# Fitting a helical minibinder to BioV

A tryptophan lies on a β-strand of the pimelyl-ACP methyl ester esterase BioV from Helicobacter, offering a broad aromatic surface among polar and charged neighbors. A 68-residue minibinder is modelled with its two helices across this site.

Target sequence: MRFFSGFGFVNESVLFEEWLLKGAYDVSGFSMGAIKAIEYAYNEILQQRRINSLLLFSPCMLAHKSLAFKRLQLSSFQKDPQSYMDNFYQEVGLSAQLERFKKEGSLEELEFLLNYKYSDSIIRLLLEKGVKIEVFIGLKDKITDIQALLEFFMPLVQVWQFKDCNHLLQKS

Starting binder: MKLTEEEFMKLRAEARDLQQEINKLKERLKDEDISEEEREVLEKKKKELKKIHKKLQDRMEEEASARR

Predicted complex (target, then binder):
Amino acid sequence: MRFFSGFGFVNESVLFEEWLLKGAYDVSGFSMGAIKAIEYAYNEILQQRRINSLLLFSPCMLAHKSLAFKRLQLSSFQKDPQSYMDNFYQEVGLSAQLERFKKEGSLEELEFLLNYKYSDSIIRLLLEKGVKIEVFIGLKDKITDIQALLEFFMPLVQVWQFKDCNHLLQKS
Amino acid sequence: MKLTEEEFMKLRAEARDLQQEINKLKERLKDEDISEEEREVLEKKKKELKKIHKKLQDRMEEEASARR
């Protein structure tokens, strides 16, 4: 099993353990890590290697945000990374019990997140090659655009929606 | 009655596969005139998926609330 961590997080796969698949060809990712997981699976499939499943937890979708919004995020991070991350964790809804999963993000990672555009053709290719895909979305998530996620993923794959869950798929 | 782990994983896989079948059928039907028979198959699959989702709903919500 290969798990890709989210922006600002490390070792957080245990939060999704009840849904994770444990085989050698099972891939998953949280937030930014969902994007990394898609790219990893796509690259493996292009090299004719096997991927069994792809589980996407709270994928981050921000590319449609305004240029002004994106510039503000990047400049705020450059000015004071710690304050940016503190506000980010507050918006995530990170509880005191989960602070052990914190890892300061990088400007490069933030720029990647803000500008990544999901491709339906990549998802369709993965499905054509037999990759089993599931997406998990908390409807109280304040980090990503939930409507945009649903519009992109629901026509393509199985999407699980959690009415009262935040970005970590935790009830608040 | 609460689902066992094995039953949960089986139903989850069935829902995923059924959603994919529905999506493929929807795409084909956009490009071609559909028969009444094909329309009935699509509606039957949608109803079946709803039943599976209903069985899973309480378990999926319980799993989300139990993590700490």

That tryptophan is the target's W160, which forms an aromatic patch with W19 and F162. Around it lie the target's E18, K132, E134, Q158 and K171. All structures here are predicted, and every effect on binding reflects a model's judgment of the interface, with nothing measured. Each mutant is made from the current lead, initially the starting binder, and compared with it. Mutations always refer to binder residues.

## The end of helix 2

The mutation S65->D replaces a serine that rests against the target's K171. It is predicted to impair binding. The aspartate forms a salt bridge with K171, but the binder's A15 and Q19 lose their contacts with target W160 and Q158. An ion pair at the rim, where water competes for both charges, may be too weak to offset those losses.

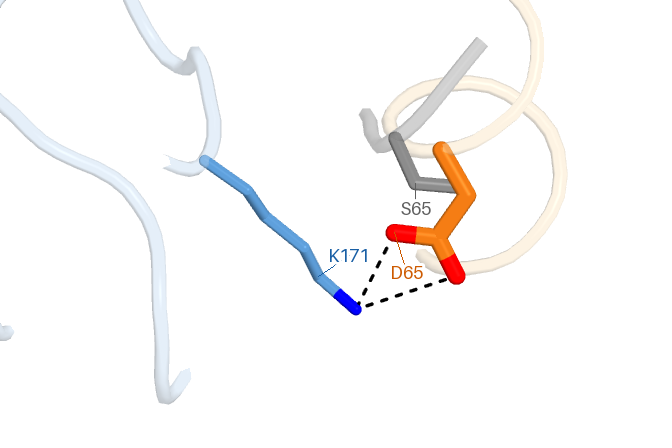
S65->D beside target K171, with the old side chain in gray, the new one in orange and the target's residues in blue. These views use one predicted model apiece and draw its polar contacts as dashes; the text goes by what most predictions agree on, which may be fewer bonds.

Next door, A66->L enlarges an alanine with no stable contact to the target. This mutant underperforms in silico. Leucine finds no partner either, and the binder's Q19 slips off target Q158. The local contacts do not explain the result.

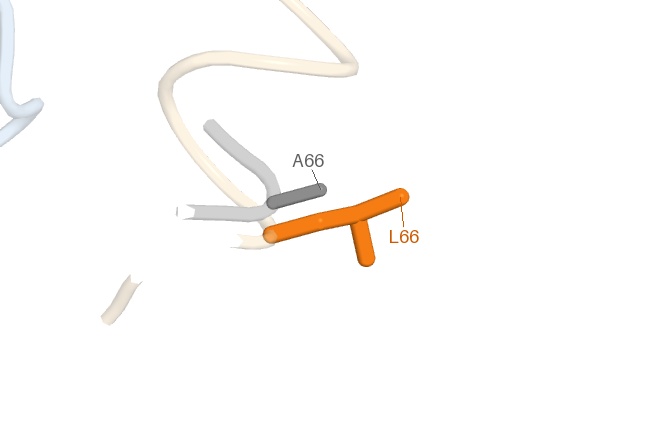
A66->L, with no target residue near enough to be drawn.

## Helix 1 and the aromatic patch

The binder's R16 lies against target K132, E134 and Q158, its positive charge close to that of the lysine. R16->Y removes that charge and is predicted to be strongly deleterious. Tyrosine keeps only the contact with K132. Reaching the acidic E134 and polar Q158 apparently matters more than relieving any repulsion.

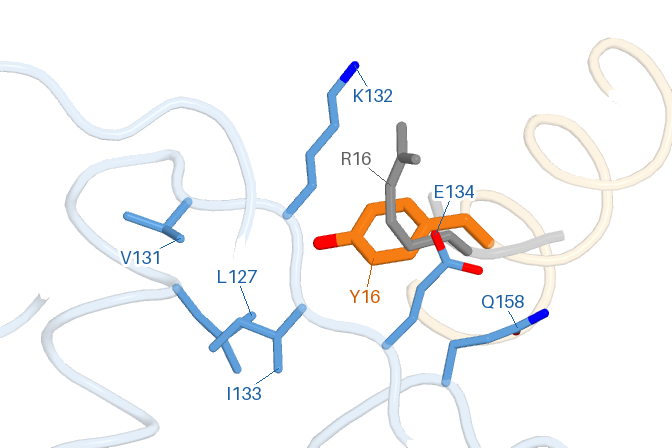
R16->Y among target K132, E134 and Q158.

F8->H alters a phenylalanine that sits against target W19. By the model, the mutant is less likely to bind. Histidine makes no lasting contact, although binder E63 and R67 gain hydrogen bonds elsewhere. The smaller, more polar ring is probably a poorer partner for tryptophan.

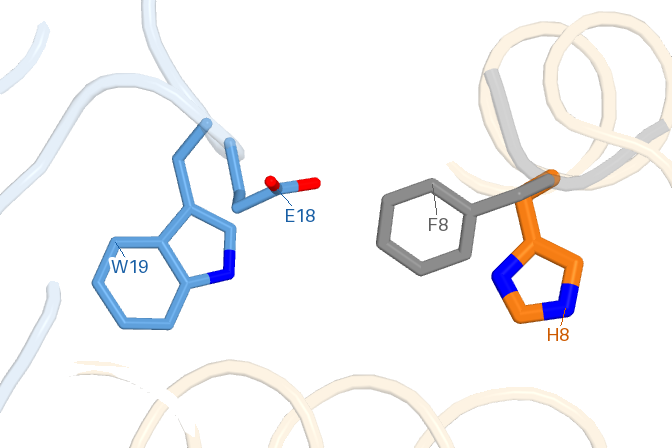
F8->H near target E18 and W19.

The double mutant L11->I/Q57->N changes one residue in each helix, neither in steady contact with the target. The result is a large predicted gain, and it becomes the current lead. I11 only grazes target W160, while N57 lies against that ring and hydrogen-bonds to target Q158. Binder Q19 now reaches target V157, and binder Q20 touches L127 and hydrogen-bonds to the L156 backbone. Binder H53 and L56 leave W160. The shorter amide may help the helices settle differently, but the two mutations' contributions cannot be separated.

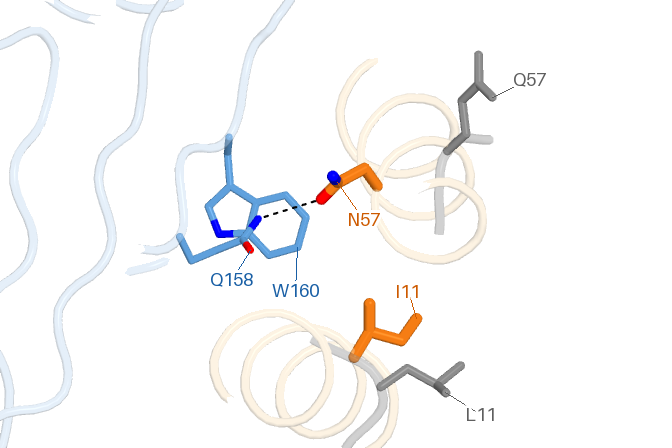
L11->I/Q57->N near target Q158 and W160, with the old binder laid onto the new pose.

## The strands and their adjoining loops

In the current lead, binder Q19 touches target V157 and binder M60 touches W160. Q19->I/M60->Y is predicted to impair binding severely. The model cannot place this mutant with confidence, so there are no new contacts to read. Either the lost amide or the bulky ring could be responsible.

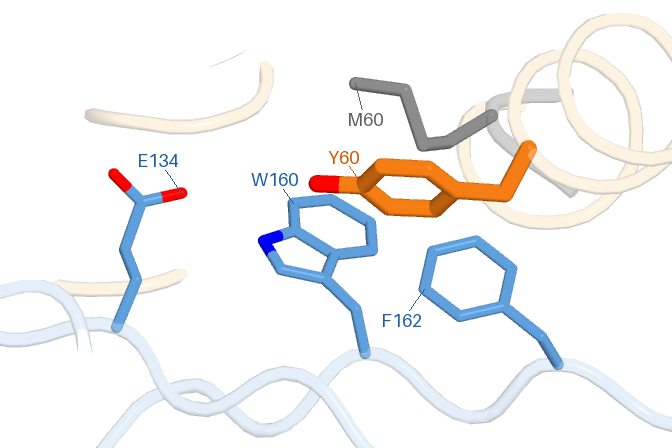
M60->Y near target E134, W160 and F162, with the mutant laid onto the earlier pose.

Binder R16 now forms a salt bridge with target E134 while still touching K132 and Q158. Substituting leucine, R16->L, brings a large predicted loss. No reliable binding arrangement emerges, plausibly because a short hydrocarbon cannot engage this charged surface.

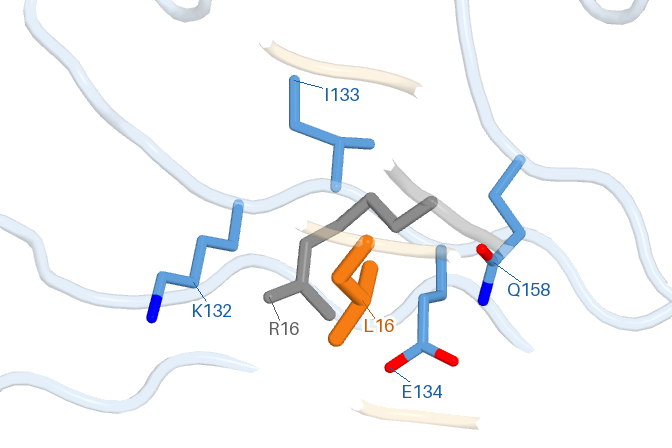
R16->L beside target K132, E134 and Q158.

Q20->S/M60->L changes the glutamine that contacts target L127 and the L156 backbone, along with the methionine on W160. The pair underperforms badly in silico. The binder shifts, and although L60 touches target W19, W160 and F162, S20 holds on to nothing. Binder N57 also loses its hydrogen bond to Q158. Serine may be too short to reach the loop, though the leucine could share the blame.

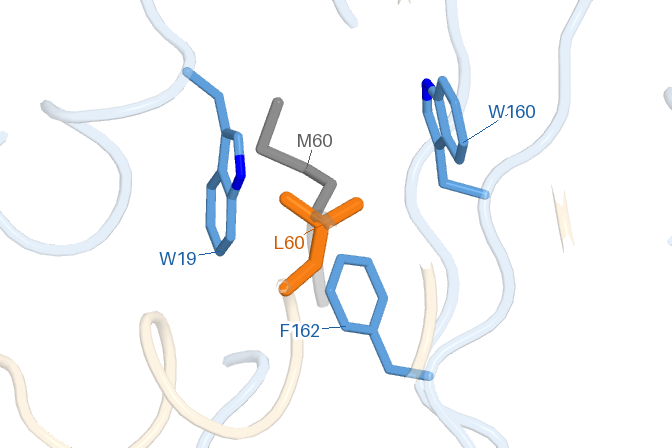
M60->L against target W19, W160 and F162, with the old binder laid onto the new pose.

Binder E61 hydrogen-bonds to the backbone of target K163. With E61->Y, the model finds binding far less likely. Tyrosine hydrogen-bonds to target D164 and K171, but on the other helix R16 loses its salt bridge and Q20 loses both its contacts. The large ring seems to gain local partners at the expense of the overall fit.

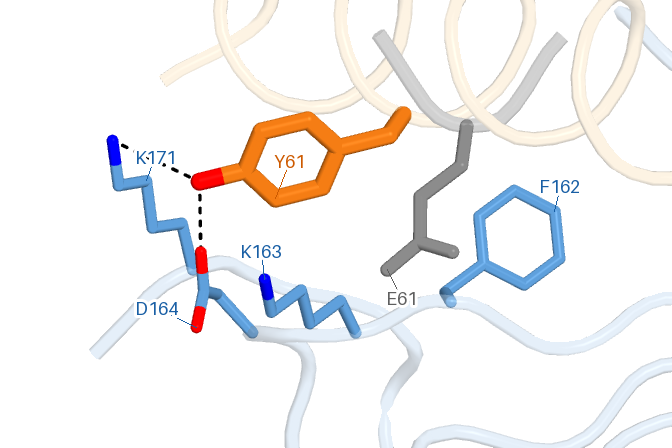
E61->Y among target F162, K163, D164 and K171, with the old binder laid onto the new pose.

R16->M puts a long, flexible, uncharged side chain in place of the arginine paired with target E134. It is predicted to be highly deleterious. The binder's position becomes uncertain, which suggests that length and flexibility cannot replace the arginine's charged, hydrogen-bonding tip.

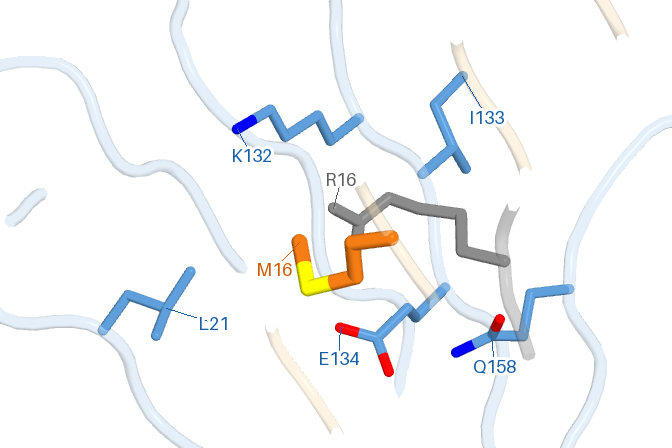
R16->M beside target K132, E134 and Q158.

## The helix 2 tip and the binder's tail

A64->L enlarges an alanine that touches target W19 and F162. The mutation is predicted to be neutral, and the current lead stays. Leucine contacts the same two rings, and binder R68 adds a hydrogen bond to the backbone of target L15. There appears to be room here, but little reward for hydrophobic bulk alone.

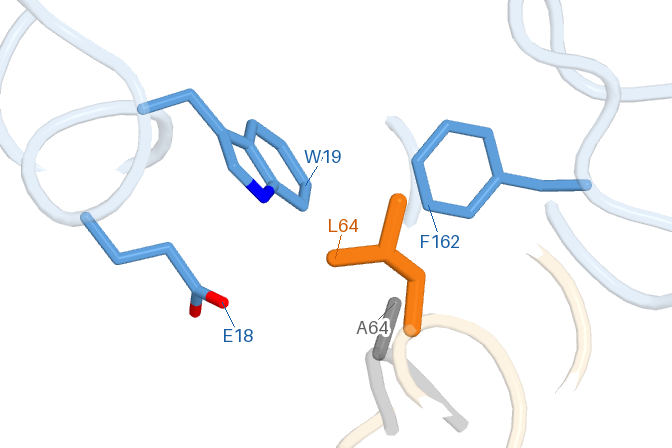
A64->L beside target E18, W19 and F162.

R16->L/S65->T replaces both the arginine paired with target E134 and a serine whose backbone hydrogen-bonds to target K171. The predicted loss is large. Again the model settles on no dependable arrangement. R16->L does this by itself, so the mutant shows only that threonine fails to rescue it.

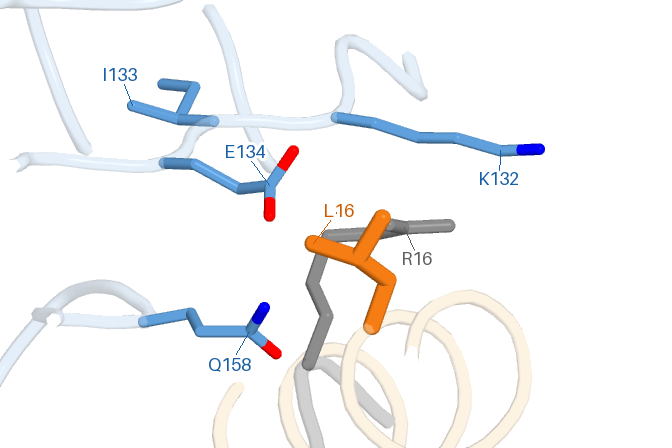
R16->L next to target K132, I133, E134 and Q158.

The binder's terminal R68 forms a salt bridge with target E18, touches L169 and hydrogen-bonds to its backbone. M60->Q/R68->W changes this residue and the methionine on W160, and is predicted to impair binding. Q60 hydrogen-bonds to target W19 and the L169 backbone but leaves W160, while W68 lies against target L15, L98 and Q170. These contacts apparently fail to repay the lost ones, and neither mutation can be singled out.

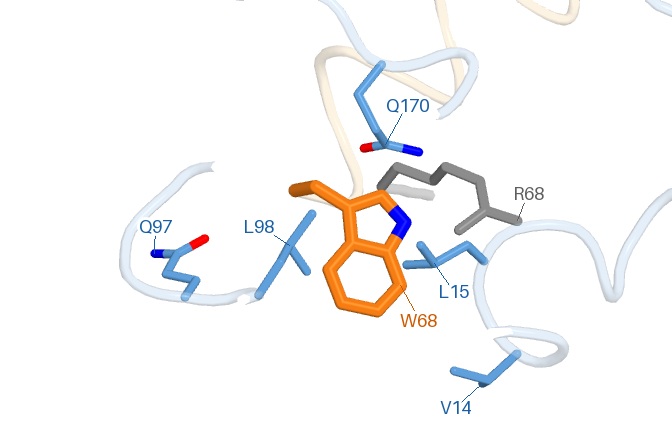
R68->W among target L15, L98 and Q170, with the old binder laid onto the new pose.

R68->I changes only that arginine, the partner of target E18 and L169. The mutant is much less likely to bind, by the model. Isoleucine touches just target Q97, and binder N57 and S65 lose their hydrogen bonds to Q158 and K171. Like tryptophan, it cannot pair with E18, so the arginine's polar contacts probably help hold this end in place.

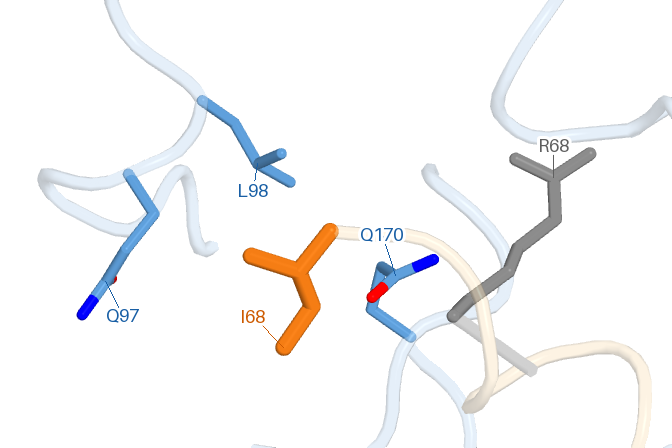
R68->I near target Q97, L98 and Q170, with the old binder laid onto the new pose.

## The polar borders of the aromatic patch

E61->D shortens the glutamate that hydrogen-bonds to the target's K163 backbone by one methylene. Although the charge is retained, it underperforms by a wide margin in silico. The model gives no trustworthy placement. Together with the tyrosine result, this suggests that the position needs glutamate's particular reach, though aspartate's weaker preference for helices may contribute.

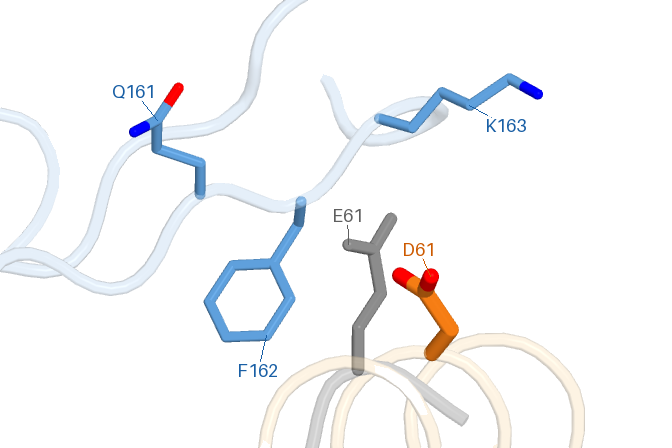
E61->D near target Q161, F162 and K163, with the mutant laid onto the earlier pose.

R16->S swaps the arginine spanning target K132, E134 and Q158 for a small polar residue. Binding is predicted to be greatly impaired. Serine merely brushes those three residues and the binder moves, taking its R12 and A15 off target W160 and its F8 off W19. Arginine at 16 thus seems to help position much of helix 1.

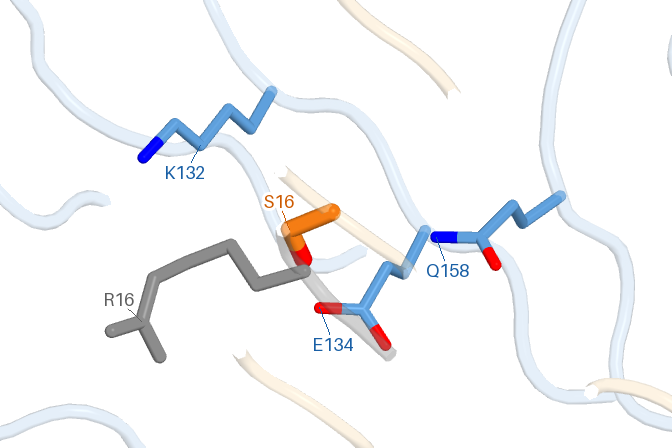
R16->S beside target K132, E134 and Q158, with the old binder laid onto the new pose.

I11->M/R16->Y combines a change to the isoleucine that grazes target W160 with replacement of the arginine paired with E134. This gives a large predicted loss. M11 has no stable partner, while Y16 touches target K132 and hydrogen-bonds to Q158 through its own backbone. Binder F8 and R12 lose their packing against the tryptophans. Tyrosine alone was strongly deleterious in the starting design, making it the likelier cause.

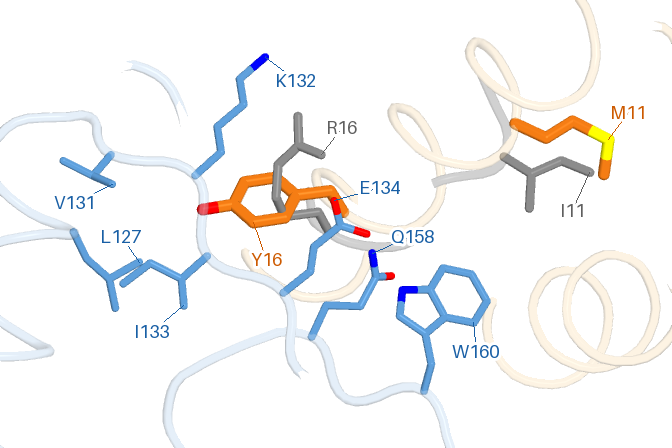
I11->M/R16->Y near target K132, E134, Q158 and W160.

A64->H places an imidazole ring where alanine touches target W19 and F162. This mutant outperforms the current lead in silico and replaces it. Histidine keeps both aromatic contacts and adds hydrogen bonds to target E18 and the L169 backbone. Binder N57 trades its hydrogen bond to Q158 for one to the Q161 backbone, and binder M60 reaches F162. Since leucine was neutral here, the gain probably comes from combining packing with hydrogen bonding.

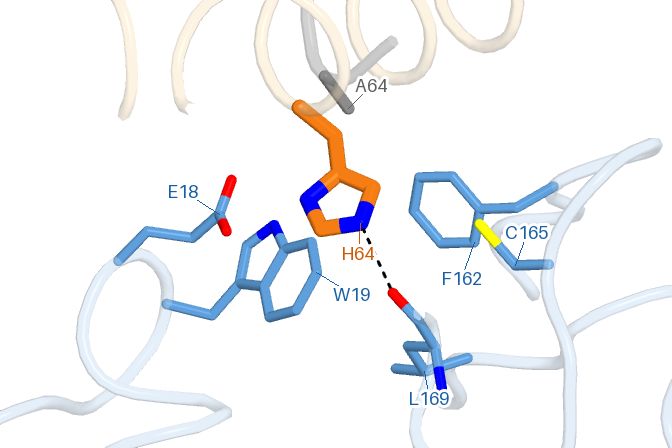
A64->H among target E18, W19, F162 and L169.

## The assembled interface

The best design carries L11->I/Q57->N/A64->H. It has a confidently modelled interface and is predicted to bind far better than the starting binder.

Final binder: MKLTEEEFMKIRAEARDLQQEINKLKERLKDEDISEEEREVLEKKKKELKKIHKKLNDRMEEEHSARR

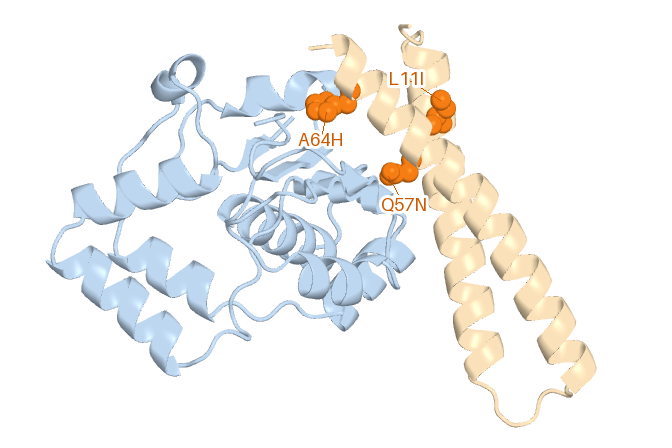
The final complex, with the target in pale blue, the binder in pale orange and the side chains that differ from the start as orange spheres.

The predictions favor a binder that covers the target's W19, W160 and F162 while satisfying the polar groups around them. On helix 1, that means phenylalanine at 8 against W19, with R12 touching both tryptophans and pairing with E134. Position 16 favors arginine, as every replacement tried brings a large predicted loss. Binder Q19, Q20 and N23 hydrogen-bond to the backbone of target M154 to L156, although none is mutated alone.

On helix 2, the model favors asparagine at 57 against W160, tested only together with isoleucine at 11. Methionine at 60 spans the aromatic patch, but its replacements all come with a second mutation. Position 61 favors glutamate reaching the K163 backbone, and position 64 favors histidine, which both packs and hydrogen-bonds. Serine at 65 is preferred to aspartate, and arginine at 68 to isoleucine, though R68 makes no steady contact in the final model.

The predictions argue against trading long charged side chains for hydrophobic or shorter ones, against adding bulk at 66, where it meets no partner, and against accepting a new contact at the rim when it costs contacts along helix 1.